A nanobody against Caenorhabditis elegans thiamine pyrophosphokinase

The target was thiamine pyrophosphokinase from C. elegans (UniProt P30636).

Target sequence: MSKKLKPFEILEDSCASVCIWLNGEPTAISNRAENLWNKAKYRVATDGAVNEILKRKSFVEWPHIICGDFDSINKQIDTKNAKVVHLPDQDYTDLSKSVQWCLEQKTLTSWEFENIVVLGGLNGRFDHTMSTLSSLIRFVDSQTPVIVLDSRNLVLAVPTGDSNLDVNLEMTTKMCGIIPIVQKETIVSSIGLKYEMENLALEFGKLISTSNEVTTSQVFLKSSSSLIFSIELENWVYKLDSL

Starting nanobody: EVQLVESGGGLVQPGRSLTLSCAASGFTFSSYYMGWYRQAPGKQRELVAAIYESGKLYADSVRGRFTISRDNAKNSIYLQMNSLRPEDTALYYCARYTEGSWDSSGFDYWGQGTQVTVSS

Predicted starting complex, target first:
Amino acid sequence: MSKKLKPFEILEDSCASVCIWLNGEPTAISNRAENLWNKAKYRVATDGAVNEILKRKSFVEWPHIICGDFDSINKQIDTKNAKVVHLPDQDYTDLSKSVQWCLEQKTLTSWEFENIVVLGGLNGRFDHTMSTLSSLIRFVDSQTPVIVLDSRNLVLAVPTGDSNLDVNLEMTTKMCGIIPIVQKETIVSSIGLKYEMENLALEFGKLISTSNEVTTSQVFLKSSSSLIFSIELENWVYKLDSL
Amino acid sequence: EVQLVESGGGLVQPGRSLTLSCAASGFTFSSYYMGWYRQAPGKQRELVAAIYESGKLYADSVRGRFTISRDNAKNSIYLQMNSLRPEDTALYYCARYTEGSWDSSGFDYWGQGTQVTVSS
Repeated sequence: MSKKLKPFEILEDSCASVCIWLNGEPTAISNRAENLWNKAKYRVATDGAVNEILKRKSFVEWPHIICGDFDSINKQIDTKNAKVVHLPDQDYTDLSKSVQWCLEQKTLTSWEFENIVVLGGLNGRFDHTMSTLSSLIRFVDSQTPVIVLDSRNLVLAVPTGDSNLDVNLEMTTKMCGIIPIVQKETIVSSIGLKYEMENLALEFGKLISTSNEVTTSQVFLKSSSSLIFSIELENWVYKLDSL
Repeated sequence: EVQLVESGGGLVQPGRSLTLSCAASGFTFSSYYMGWYRQAPGKQRELVAAIYESGKLYADSVRGRFTISRDNAKNSIYLQMNSLRPEDTALYYCARYTEGSWDSSGFDYWGQGTQVTVSS
């Protein structure tokens, strides 16, 4: 059986998620992103994100957890009633440490959630964007999906082997990319795209699939290595002005 | 220098078949992704199929009806077009891929094209 990927479930009211707010450049956060944060079962902010959350205090709930390096925590951050979690390992990125900590809570504290949603990490310093993609690949085989979202993009890793990706066609422009970011030749086959691949070699620096388009609500991908899949969201700011 | 010469176009009835050929010269043929594009009157040029080694890519509008193939010994690619429809009427181009997008910006050399007309 192929792996089922349901990245649009994070946008459903019934989905229990951990939402991680990374410290990144402010991006336009739609009502959709604020709702995801406010409705999250567990809200986790990195220490660099606290100031941005404070700027939005009329619209977003305070985090349950503030995590980061001890040195960042000591920068006069008012944590209020949030639990402070110190993640000092300098060998891993803030995103990787935060995701790993959340996954551990399923066994250590019996947290119950179906997805990890990450706000931020796709804007600002470009090397941080690349680090975000590296972390997605690191967790590609997790039983709990990790999905990164900003105002225009939904991004996830697709594992080696066969995958079926559920797409909510009403929430997307359908424009998508299939990015062979693992540093080797990646053989891909697909069903449900405007440009279908049949054992086509993709490789970063040779051929990547950009400006492709989802044509069905179920997309099949077979891949010889992990991939980054990105899909453009509808511009909800302009289409959801009355909520 | 680099030359791509298409042949095999013509007028056919709906439901019939054609095979297009593209003979390439002036470069190391086996090292490149190659593709077929088409342009119908009043429309933008669109990718039909591409091939690299044994791997293939098809526009969903032609998948199952068209087959791309490659013969490195003859420096040629082919497009077998079955179950032709009037909307397949277009000027068909052979092209060589270098890098970039499939929307034509990733192809650096083009043939002159061969006309395919599907009409009853």

The site comprised strands and loops between target Glu185 and Thr215. It included hydrophobic Tyr195, Met197, Leu200 and Leu207, and acidic Glu185, Glu196 and Glu198. Numbering is sequential along each chain, with no antibody scheme applied.

Each step made swaps in the best design so far, the parent. All structures and binding changes were computed, and none was confirmed by measurement.

The first step made Y58K and A59W, and estimated affinity fell below the parent's. In CDR2, Lys58 kept the backbone hydrogen bond to target Glu196 and added a salt bridge to Glu198. Binder Trp59 lay against target Lys194, whereas alanine had met Tyr195, and binder Arg63 lost contact with target Glu196. Perhaps the indole's bulk cost more than the charge pair returned.

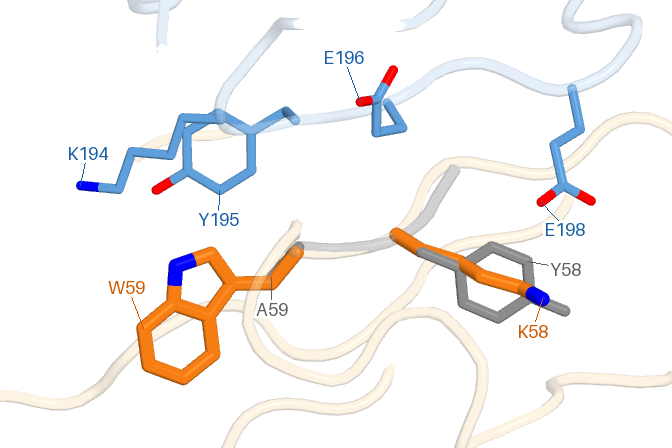
Y58K and A59W beside target Lys194, Tyr195, Glu196 and Glu198, with old side chains gray, new ones orange and target residues blue. Each close-up shows one of several predicted models, with close polar atoms joined by dashes; some don't hold up in repeat predictions, and the text doesn't count them.

Next came M34Y, R63K and D103T, which left the predicted interaction about the same and were not kept. Neither position 34 in CDR1 nor 103 in CDR3 held the target before or after, and framework Lys63 rested against target Glu196 as arginine had. New hydrogen bonds from CDR3 to target Lys206 and Thr210 brought no evident benefit.

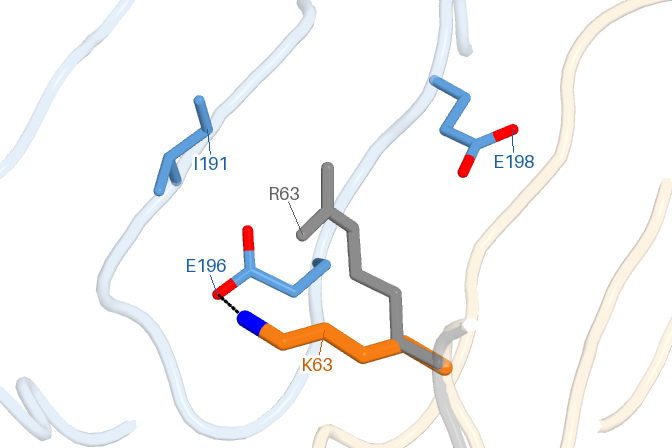
R63K with target Ile191, Glu196 and Glu198.

Y33L, L57W and W102V made the binder far inferior to the parent in modelled binding. In the parent, CDR1 Tyr33 had contacted target Leu200, Leu207 and the Ala201 backbone, CDR2 Leu57 had covered target Tyr195, Met197 and Leu200, and CDR3 Trp102 had met target Leu207. The variant could not be placed reliably. Resizing three hydrophobic contacts at once plausibly spoiled the fit.

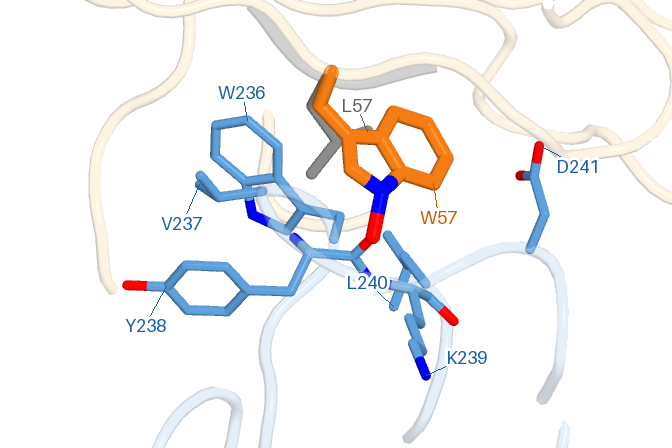
L57W with target Trp236 through Asp241, the old binder overlaid on the new pose.

M34Y, S54K, E99T and D103T together boosted predicted affinity, and this variant became the parent. In CDR2, Ser54 had only grazed target Glu198, whereas Lys54 formed a salt bridge with target Glu185 and a backbone hydrogen bond with Ala201. Binder Tyr34 and Thr99 made no lasting contact, and Thr103 only brushed the surface. Binder Tyr52 settled onto target Leu200 and Leu207, while binder Tyr33 let go of target Ala201 and Leu207. A long cation reaching an acid is the likeliest explanation, though S54K was never tested alone.

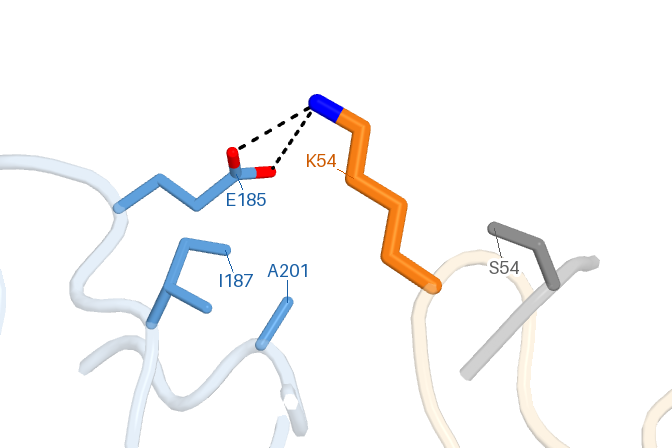
S54K with target Glu185, Ile187 and Ala201, the old binder overlaid on the new pose.

The T99P variant was, by prediction, probably a worse binder than this parent and was set aside. Neither residue at this CDR3 position held the target, but the pose moved and binder Trp102 lost contact with target Tyr195. Proline may have constrained the loop unfavorably.

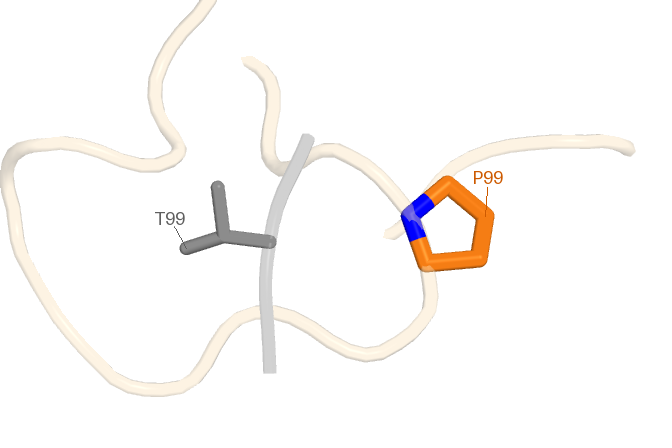
T99P with the old binder overlaid on the new pose and no target residue near enough to draw.

With E53Y, A59V and T103V, modelled engagement persisted essentially unchanged, so the parent stayed. Position 53 in CDR2 remained off the interface. The valines turned glancing contacts into packing, binder Val59 against target Lys194 and Tyr195, and binder Val103 against target Tyr195 and Ser211. That extra packing gave no net gain.

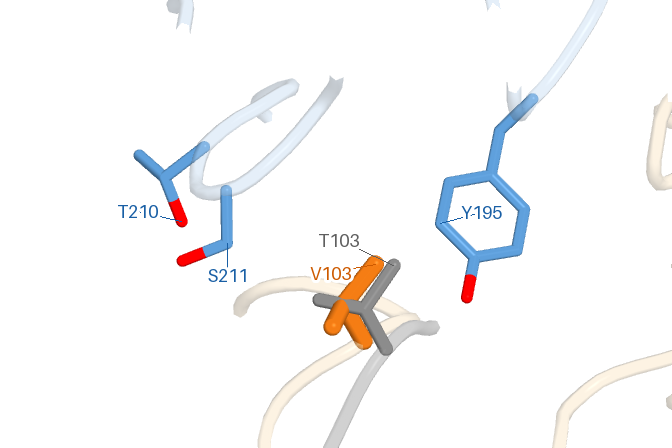
T103V with target Tyr195, Thr210 and Ser211.

For K54W with W102M, estimated affinity was far lower than the parent's, and no trustworthy pose emerged. Tryptophan at binder position 54 could not replace the salt bridge to target Glu185. In the parent, CDR3 Trp102 by now spanned target Tyr195, Met197, Leu200, Leu207, Ile208 and Ser209, which slimmer methionine might cover less well. Either swap, or both, could have been responsible.

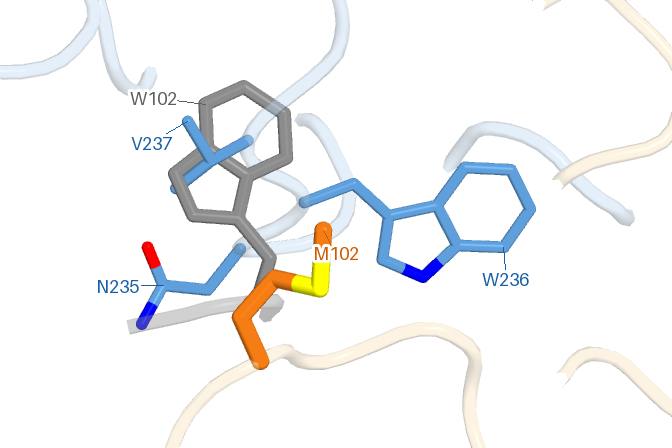
W102M with target Asn235, Trp236 and Val237, the old binder overlaid on the new pose.

The next step, K56R with T103V, strengthened the predicted interaction and supplied a new parent. Arg56 in CDR2 kept lysine's backbone hydrogen bond to target Glu198, and Val103 in CDR3 merely skimmed target Thr210. Nearby, binder Tyr58 regained target Glu198, while binder Trp102 gained a hydrogen bond to the backbone of target Thr210 and lost Leu200. The benefit may therefore have been indirect.

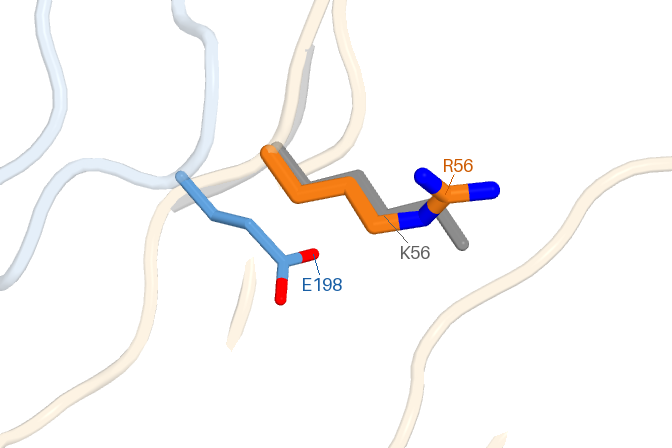
K56R beside target Glu198.

R56K, A59V and S101V made the binder superior to that parent in computed binding, and all three were carried forward. Restored Lys56 kept the backbone bond to target Glu198, suggesting that arginine was dispensable. Binder Val59 and Val101 only grazed target Lys194 and Leu207, respectively, like their predecessors, and binder Tyr58 slipped off target Glu198. These contacts do not explain the gain.

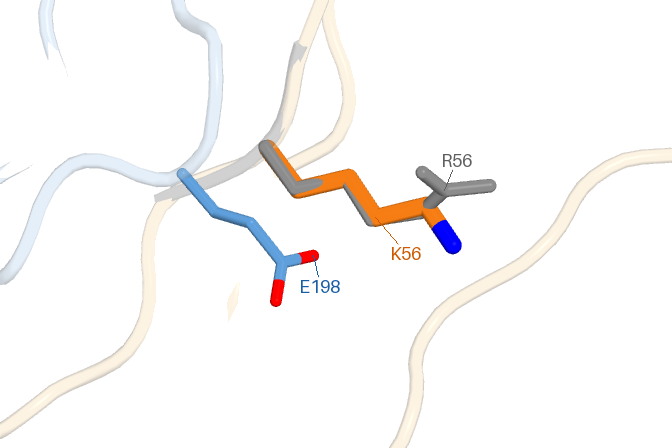
R56K beside target Glu198.

V101S, V103T and S104D, all in CDR3, lowered affinity according to the model and were dropped. Binder Ser101 and Thr103 both gained hydrogen bonds to target Thr210, which Asp104 hardly reached. Binder Trp102, however, lost its own bond to that residue and its packing against target Ile208. A more polar loop may have paid more to shed water while seating the indole less well.

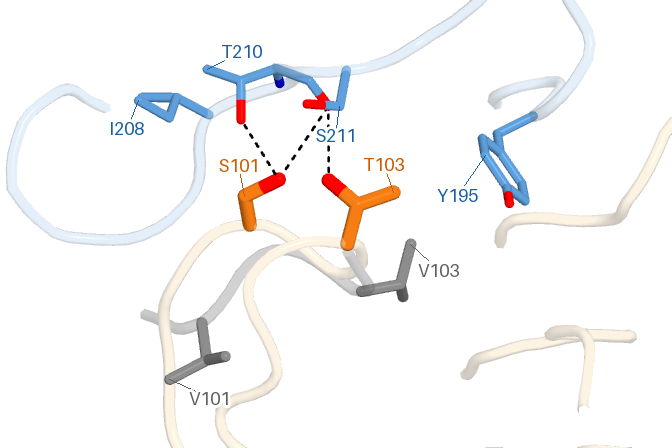
V101S and V103T with target Tyr195, Ile208, Thr210 and Ser211, the old binder overlaid on the new pose.

The variant with V59A, V101S and S104P was predicted to be a slightly worse binder than the parent. Binder positions 59 and 101 remained marginal contacts, while Pro104 lost serine's light touch on target Thr210 and Ser211. Loop stiffening or the loss of the valines could account for the small decline.

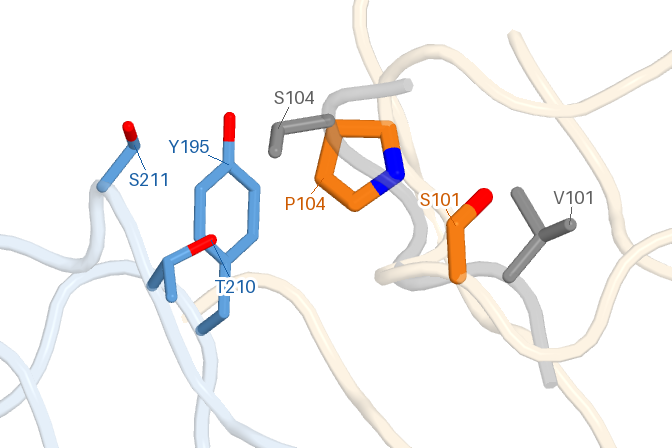
V101S and S104P with target Tyr195, Thr210 and Ser211.

With Y52I and L57H in CDR2, modelled engagement waned sharply, leaving no dependable pose. Binder Tyr52 had lain across target Leu200 and Leu207, and binder Leu57 against target Tyr195. Removing a broad ring while putting polar histidine on a hydrophobic surface presumably undermined that packing, though the two effects cannot be separated.

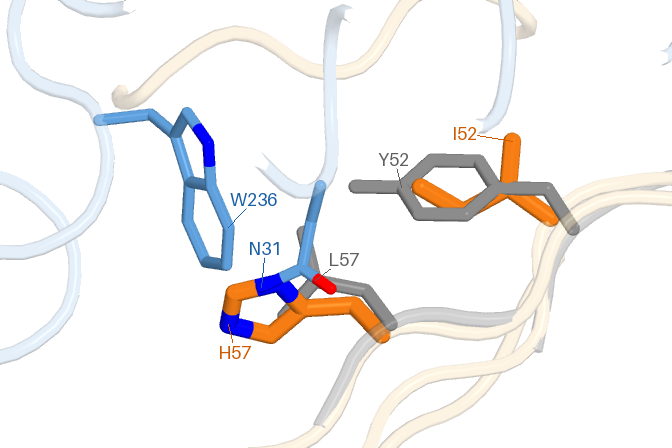
L57H and Y52I with target Asn31 and Trp236, the old binder overlaid on the new pose.

T99K with V101S gave an estimated affinity close to that of the parent, which was retained. Binder Lys99, like threonine, found no steady partner, and Ser101 brushed target Leu207 as valine had. This suggests that binder Val101 contributed little by itself.

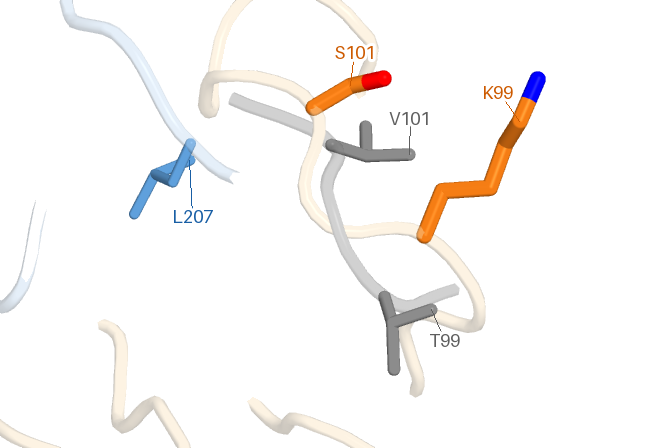
V101S and T99K with target Leu207.

W102L alone left the predicted interaction about where it was and was not adopted. Binder Leu102 still covered target Met197, Leu200, Leu207, Ile208 and Ser209, but gave up Tyr195 and the bond to Thr210. In apparent compensation, binder Leu102 and Gly100 formed backbone hydrogen bonds with target Ile208, and binder Val59 closed onto target Lys194 and Tyr195. The patch evidently did not require an indole.

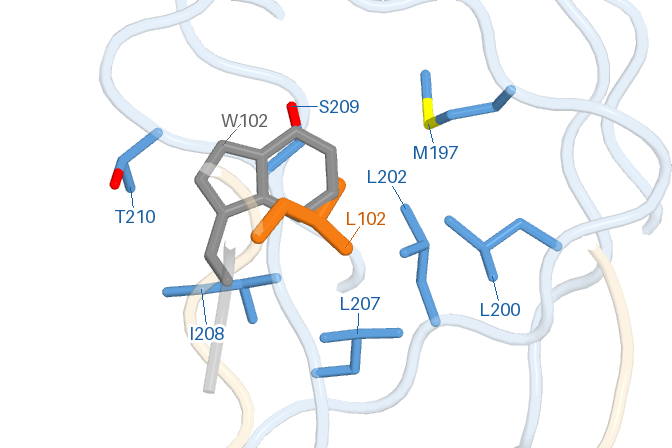
W102L with target Met197, Leu200, Leu202 and Leu207 through Thr210.

The best design was thus the parent produced by R56K, A59V and S101V. It differed from the start by M34Y, S54K, A59V, E99T, S101V and D103V, and was predicted to bind far better, with a confidently modelled interface.

Final nanobody: EVQLVESGGGLVQPGRSLTLSCAASGFTFSSYYYGWYRQAPGKQRELVAAIYEKGKLYVDSVRGRFTISRDNAKNSIYLQMNSLRPEDTALYYCARYTTGVWVSSGFDYWGQGTQVTVSS

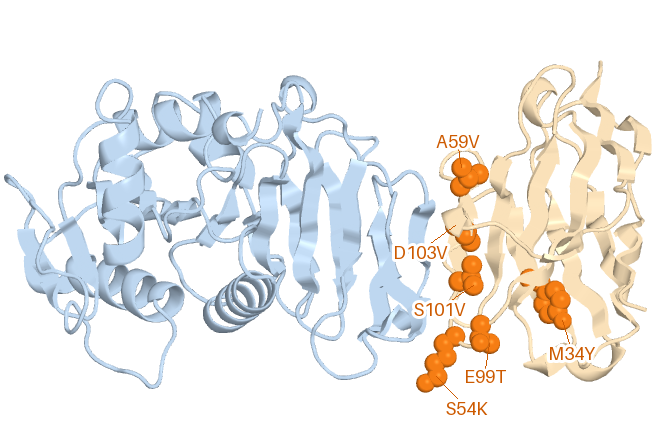
The final complex, with the target pale blue, the binder pale orange and side chains that differ from the start as orange spheres.

The predictions favor a binder whose backbone at Lys56, Tyr58 and Asp60 pairs with that of target Glu198, Glu196 and Lys194. Around that pairing they favor cations, with binder Lys54 at target Glu185 and binder Arg63 at target Glu196, while either lysine or arginine served at position 56. The hydrophobic surface calls for binder Tyr52 over target Leu200 and Leu207, binder Leu47, Leu57 and Val103 around target Tyr195, and tryptophan or leucine at binder position 102.

The predictions argue against changing several of these anchors together. More tentatively, they disfavor tryptophan at binder position 59, proline at 99 or 104, and a broadly more polar CDR3. An added salt bridge or hydrogen bond did not ensure better predicted binding when neighboring packing was lost.